Mutating a nanobody against a phage ABA sandwich domain-containing protein

The starting design is a 126-residue nanobody that lies along a strand of a phage ABA sandwich domain-containing protein and reaches a nearby helix. All structures here are computer models, and every binding outcome is predicted from them rather than measured.

Target sequence, possibly one domain of the protein: MPEENKHDLAAVDRNLLIQAAHSARIDIEPCTCSDPKWPFRLAGKSGIRGHWNPLINDGDALRLAVVMGRMERLGVAIHIVEPFDGDTGPYTYVGAERFGEHTMYHHADPFGATRRAIVEAAAEIGRRS

Starting nanobody: EVQLLESGGGLVQAGDSLRLSCAASGRTRSINAMGWFRQAPGKEREFVAAISWRFGRTYYADSVKGRFTISRDNAKNTVYLQMNSLKPEDTAIYYCAAKLSLEGSFGVYEDYYDYWGQGTQVTVSS

Co-folded model of the target and the binder:
Amino acid sequence: MPEENKHDLAAVDRNLLIQAAHSARIDIEPCTCSDPKWPFRLAGKSGIRGHWNPLINDGDALRLAVVMGRMERLGVAIHIVEPFDGDTGPYTYVGAERFGEHTMYHHADPFGATRRAIVEAAAEIGRRS
Amino acid sequence: EVQLLESGGGLVQAGDSLRLSCAASGRTRSINAMGWFRQAPGKEREFVAAISWRFGRTYYADSVKGRFTISRDNAKNTVYLQMNSLKPEDTAIYYCAAKLSLEGSFGVYEDYYDYWGQGTQVTVSS
């Protein structure tokens, strides 16, 4: 989305994180810190180590993907795709039998797109369970 | 704009096979996934199967796995639903659906899809 939609994106991202945590049965609570990148922390943890945001943190995203994979009967698939058709750029999709799949176009940030694909897939499972 | 037209429905006996087709027309180059849903009388419409356009990844409802196969023919802009070992419980109106846009989700939920056909009736008698 263009930069002029930042206010809407922040609300969408907060809802995604809540739904993703719900699907993975990860206990989160609002963070009282002043850093807007960390709206949540893991319940019962304090300081920097308690912060949780799989949209921006690789470790949080990987742990979310692993937890989702263990909870899904046929697992979770993550594919990083480099198409040569000339119509699309590279993308990531994350899929699970229970919902289908979610695709994110890389643009300039393949890692961010991949983290978002993981979070979006988790949120779809949590929102509908 | 995309138009979808289902065909191949009919009345069959339990254990029979049927093949449904869904022909897409209009701006078909924009299609990134297609799916089949069905609605039995007095019930909510439910997911049957979906297929990605580029890579042919498929997803099935548990109730049809092993019996139904979704496939596509790129040259004809058509998806098929091969339905084997039909049961009376498969009786429903079958709807074809299409998702444009590469980004976002497709799969089991109706609100993933942008365009819908009018449906074709499948009736399976005992």

Numbering runs sequentially along each chain, not by an antibody scheme. The binder's CDR3 makes backbone hydrogen bonds with target strand residues Phe99, Glu101 and Thr103, and meets Glu124 and Arg128 on the helix. CDR2 touches target Tyr91, Tyr93 and Glu101. Each mutant is compared with the working design, meaning the best so far, initially this one.

With binder tyrosine 59 changed to methionine, predicted binding comes out far weaker. In CDR2, Tyr59 rests against target Gly100 and Glu101 and hydrogen bonds to the glutamate. Methionine has neither ring nor hydroxyl, and the mutant cannot be placed reliably on the target.

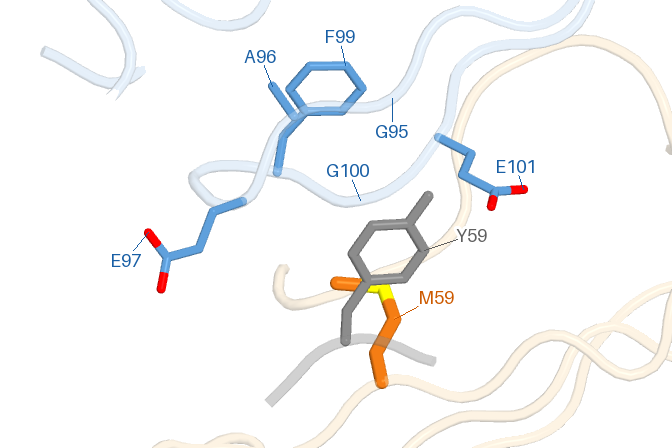
Tyrosine 59 to methionine near target Gly100 and Glu101, with the old side chain gray, the new one orange and target residues blue. Only one of the repeated predictions is pictured each time, with dashes for its possible hydrogen bonds; the discussion ignores those that don't recur across predictions.

Serine 52 to tyrosine on the binder: predicted binding is sharply down. This CDR2 serine only grazes target Glu101. The mutant has no trustworthy binding mode, perhaps because a large ring crowds its neighbors.

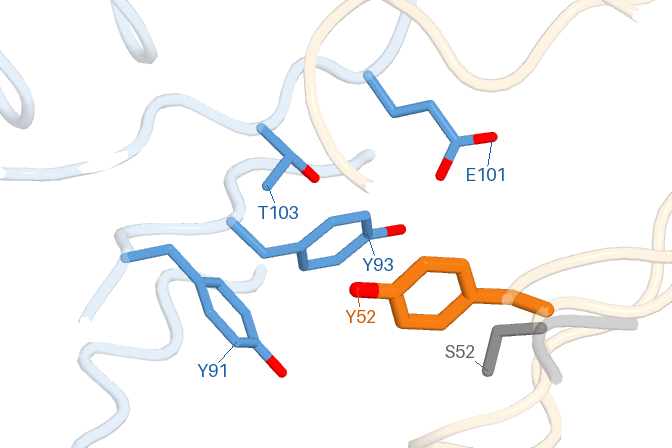
Serine 52 to tyrosine near target Tyr91, Tyr93, Glu101 and Thr103.

If the binder takes glycine 104 to aspartate, the complex is expected to be much less stable. Gly104 in CDR3 pairs backbone to backbone with target Thr103. The model finds no convincing fit for aspartate, whose size or charge may disturb that close approach.

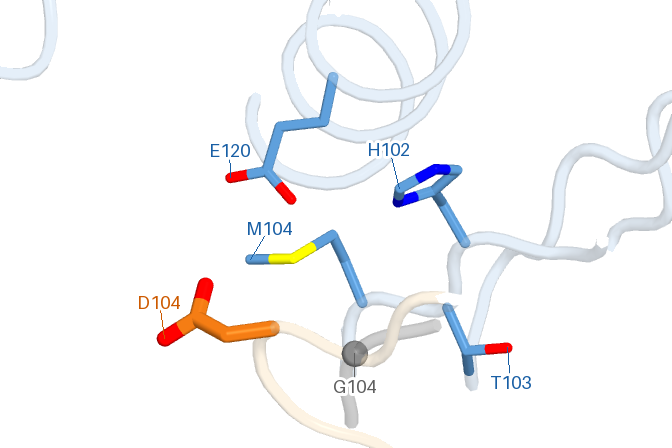
Glycine 104 to aspartate near target His102, Thr103 and Met104.

With binder aspartate 111 changed to serine, modeled binding is far weaker. Asp111 in CDR3 forms a salt bridge with Arg128 on the target helix. Neutral serine cannot supply that charge pairing, and the binder's placement becomes uncertain.

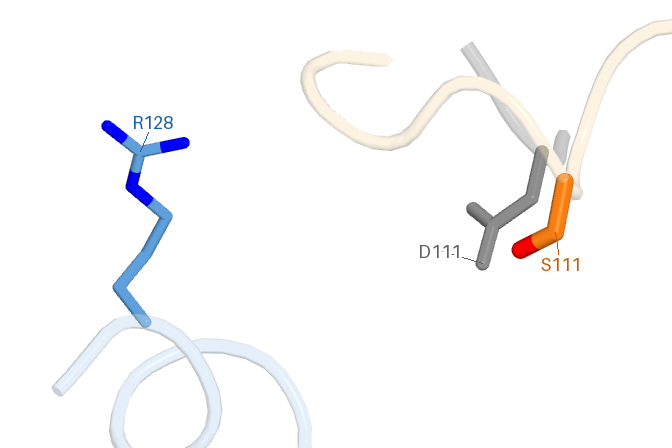
Aspartate 111 to serine beside target Arg128.

Glycine 104 to methionine on the binder: predicted binding falls steeply. Again no dependable complex emerges. Methionine is uncharged, so aspartate's charge is unlikely to be the whole problem at this backbone contact with target Thr103.

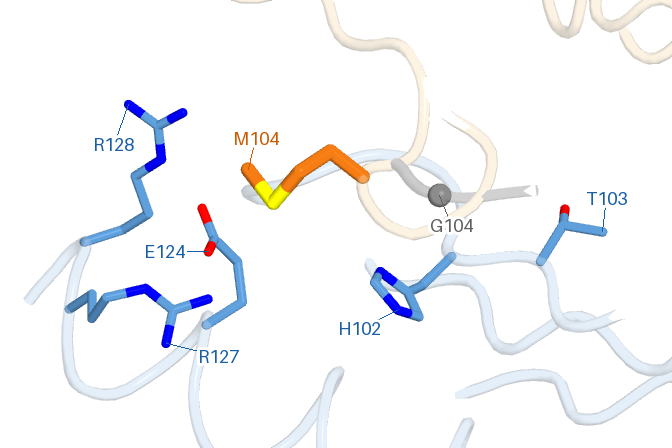
Glycine 104 to methionine near target His102, Thr103 and Glu124.

Assuming the binder acquires phenylalanine 106 to leucine, the modeled complex is much less stable. Phe106 in CDR3 lies against target Glu101 and pairs with its backbone. Leucine still touches Glu101 and gains a backbone hydrogen bond to target Arg128, but the binder shifts. Despite some new contacts, binder Arg57 loses its salt bridge to Glu101 and binder Val108 leaves target Arg98. The phenyl ring may help hold the original arrangement.

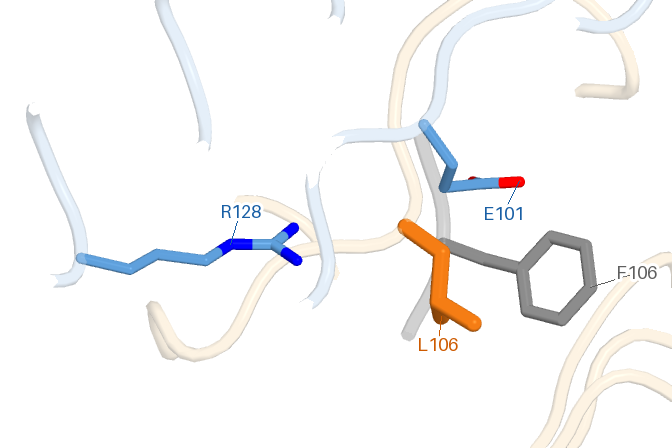
Phenylalanine 106 to leucine with target Glu101 and Arg128.

With binder phenylalanine 55 changed to glutamate, predicted binding comes out stronger. In CDR2, Phe55 leans on target Val81 and Tyr91. Glutamate trades that nonpolar contact for a hydrogen bond to Tyr91, whose hydroxyl is a natural partner for a carboxylate. Binder framework residue Asp62 also gains a salt bridge to target Arg73, and either gain could contribute. This mutant becomes the working design.

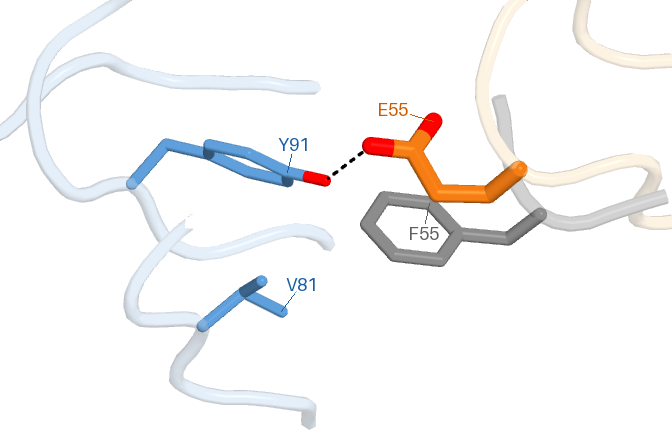
Phenylalanine 55 to glutamate with target Val81 and Tyr91.

Glutamate 103 to tyrosine on the binder: computed binding is well down. Glu103 in CDR3 lies against target Met104 and Tyr105 and hydrogen bonds to the Tyr105 backbone. Tyrosine keeps the Met104 contact but bonds to target Glu120 instead, apparently a poor exchange for the hold on the strand.

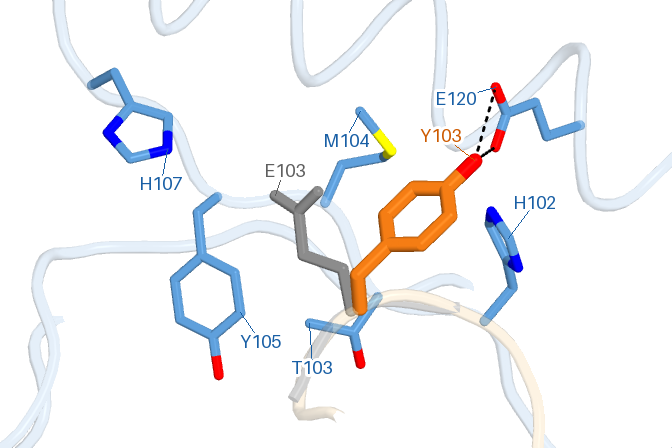
Glutamate 103 to tyrosine near target Met104, Tyr105 and Glu120.

Should the binder take phenylalanine 106 to histidine, the complex is predicted to be far less stable. Histidine keeps both contacts with target Glu101 and adds a hydrogen bond to it. Binder Glu55 and Leu102 gain contacts, while the binder's Asp62 loses target Arg73 and its Val108 loses target Arg98. These mixed changes do not readily explain so large a drop.

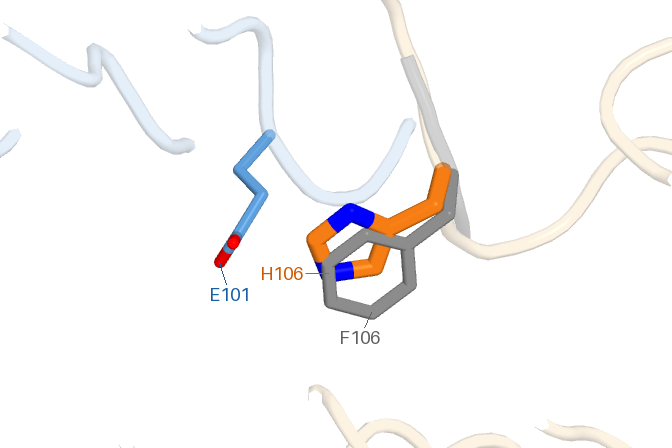
Phenylalanine 106 to histidine beside target Glu101.

With binder tyrosine 59 changed to serine, predicted binding is much weaker, and no clear docking position emerges. Serine has a hydroxyl but is probably too short to cover target Gly100 and reach Glu101. Together with the methionine result, this suggests the whole tyrosine side chain matters.

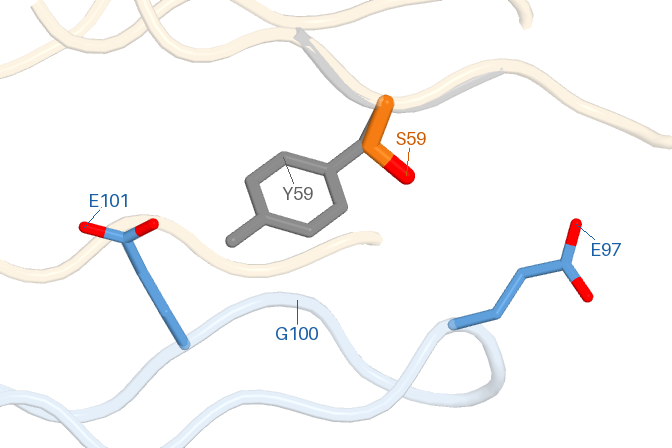
Tyrosine 59 to serine, overlaid on the earlier design's pose, near target Gly100 and Glu101.

Arginine 57 to serine on the binder: predicted binding drops heavily. Arg57 in CDR2 lies against target Tyr93, hydrogen bonds to it and forms a salt bridge with Glu101. Serine lacks both the reach and the charge, and the model cannot settle on a complex.

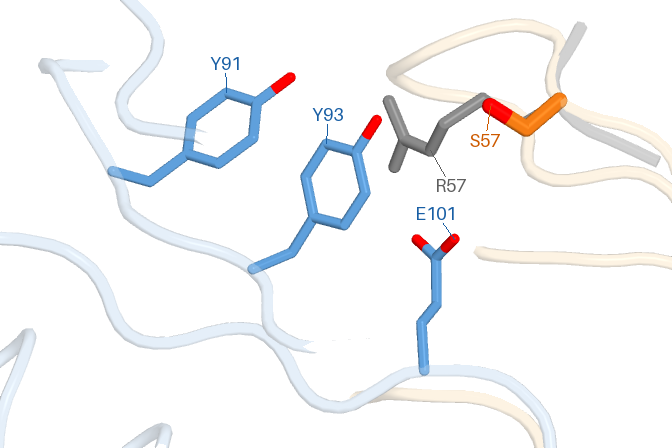
Arginine 57 to serine, overlaid on the earlier design's pose, near target Tyr93 and Glu101.

Assuming the binder acquires glycine 104 to valine, the predicted complex is far less stable. Like aspartate and methionine, valine leaves the placement unresolved. Pairing with target Thr103 probably needs glycine's small size or its backbone freedom.

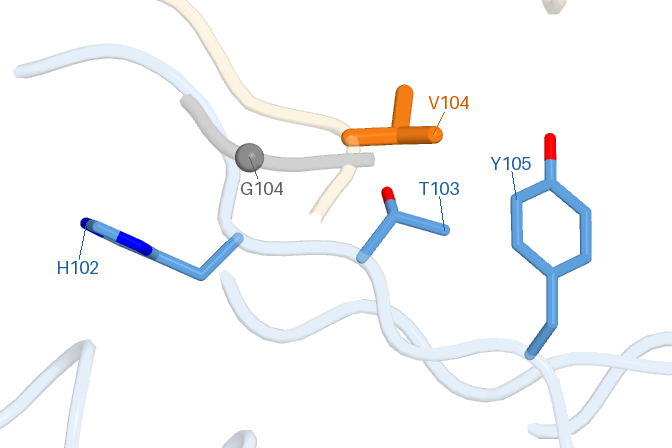
Glycine 104 to valine near target His102, Thr103 and Tyr105.

With binder serine 105 changed to aspartate, modeled binding comes out far weaker. Ser105 in CDR3 hydrogen bonds to target His102. The mutant has no reliable fit, possibly because it brings extra bulk and negative charge near target Glu101 and Glu124.

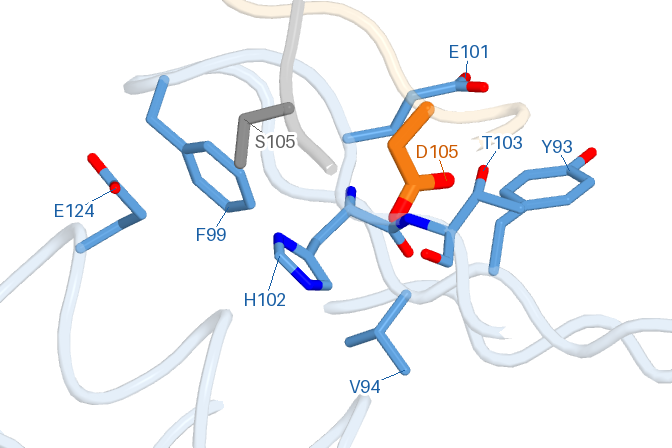
Serine 105 to aspartate, overlaid on the earlier design's pose, near target Glu101, His102 and Glu124.

Arginine 57 to tryptophan on the binder: predicted binding is far lower, with no credible placement. Tryptophan could in principle stack on target Tyr93, but it cannot form the salt bridge to Glu101. Small and large neutral replacements both fare badly, which points to the positive charge.

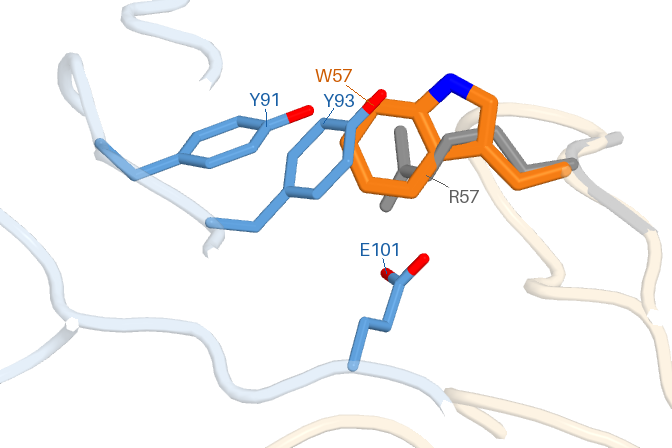
Arginine 57 to tryptophan, overlaid on the earlier design's pose, near target Tyr93 and Glu101.

If the binder takes tyrosine 112 to phenylalanine, the complex is expected to be more stable. Tyr112 in CDR3 touches target Glu124 and hydrogen bonds to it. Phenylalanine gives up the bond, stays against Glu124 and also meets target Phe99, so a nonpolar ring seems to suit this spot between strand and helix. An unfavorable approach of binder Lys65 to target Arg73 also disappears. The mutation joins Glu55 in the working design.

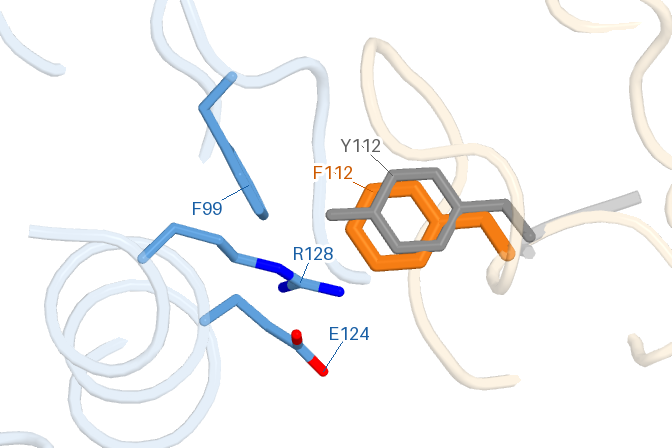
Tyrosine 112 to phenylalanine with target Phe99, Glu124 and Arg128.

With binder tyrosine 109 changed to serine, predicted binding is much weaker. Tyr109 in CDR3 lies against target Arg128, whereas serine makes no lasting contact. The salt bridge from binder Asp111 goes too, suggesting that the ring helps position the arginine.

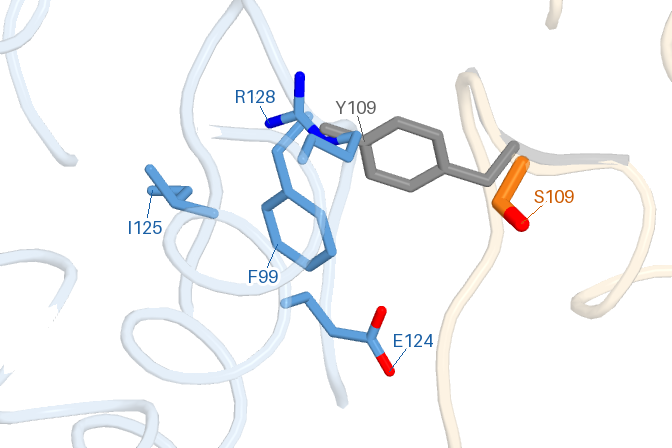
Tyrosine 109 to serine near target Phe99, Ile125 and Arg128.

Tyrosine 109 to phenylalanine on the binder: predicted binding is essentially flat. Phenylalanine rests against target Arg128 as tyrosine does, so the ring appears to matter more than the hydroxyl. The working design keeps Tyr109.

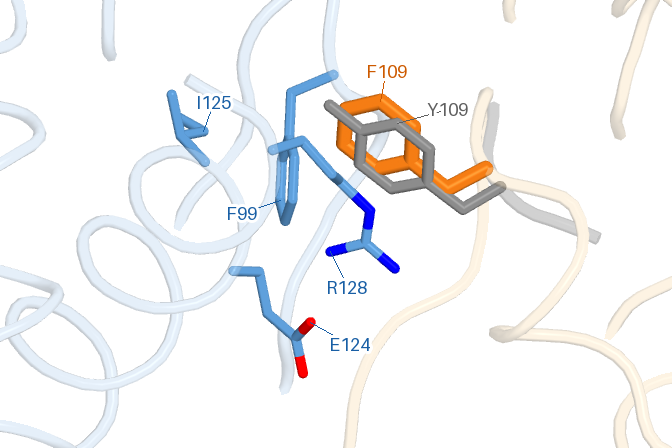
Tyrosine 109 to phenylalanine near target Phe99, Ile125 and Arg128.

Assuming the binder acquires aspartate 111 to glutamine, the modeled complex is less stable. Glutamine loses the salt bridge to target Arg128 and merely brushes Arg127, while binder Val108 loses contact with target Arg98. As with serine, a neutral polar group seems unable to replace the charge.

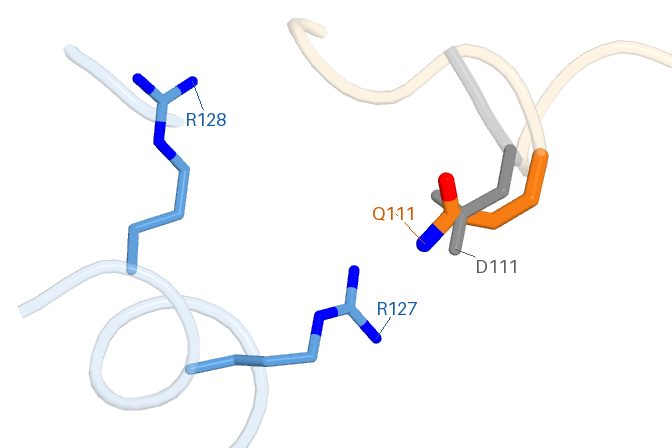
Aspartate 111 to glutamine with target Arg127 and Arg128.

The best design overall carries phenylalanine 55 to glutamate and tyrosine 112 to phenylalanine. It is predicted to bind far better than the start, though its modeled interface is only moderately certain.

Final nanobody: EVQLLESGGGLVQAGDSLRLSCAASGRTRSINAMGWFRQAPGKEREFVAAISWREGRTYYADSVKGRFTISRDNAKNTVYLQMNSLKPEDTAIYYCAAKLSLEGSFGVYEDFYDYWGQGTQVTVSS

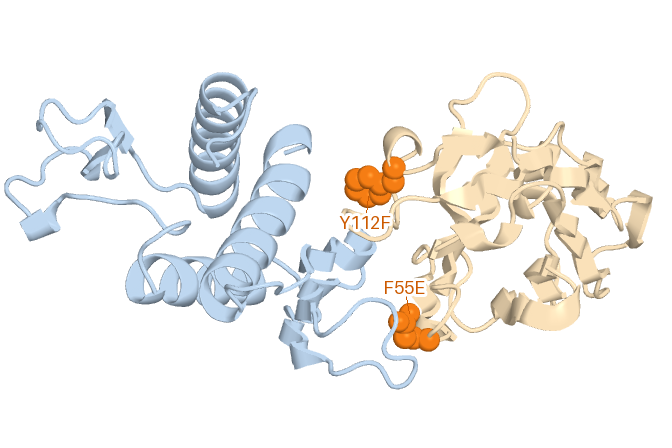
The final complex, with the target pale blue, the binder pale orange and the side chains that differ from the start as orange spheres.

For this target, the predictions favor a CDR3 that follows the strand closely, with glutamate at binder position 103 for the target's Tyr105 backbone, glycine at 104, serine at 105 and phenylalanine at 106. In CDR2 they favor Arg57 and Tyr59, both engaging target Glu101, and a glutamate at 55 that can hydrogen bond to target Tyr91. At the helix, they favor an aromatic ring at binder 109 and a negative charge at 111 for target Arg128, plus phenylalanine at 112 against target Phe99 and Glu124.

The same predictions argue against a side chain at binder 104, a bulky one at 52, an acid at 105, neutral residues at 57 or 111, and giving up the ring at 59 or 109. An extra hydrogen bond is not sufficient reason for a mutation either, since histidine at 106 adds one and is still predicted to bind far more weakly.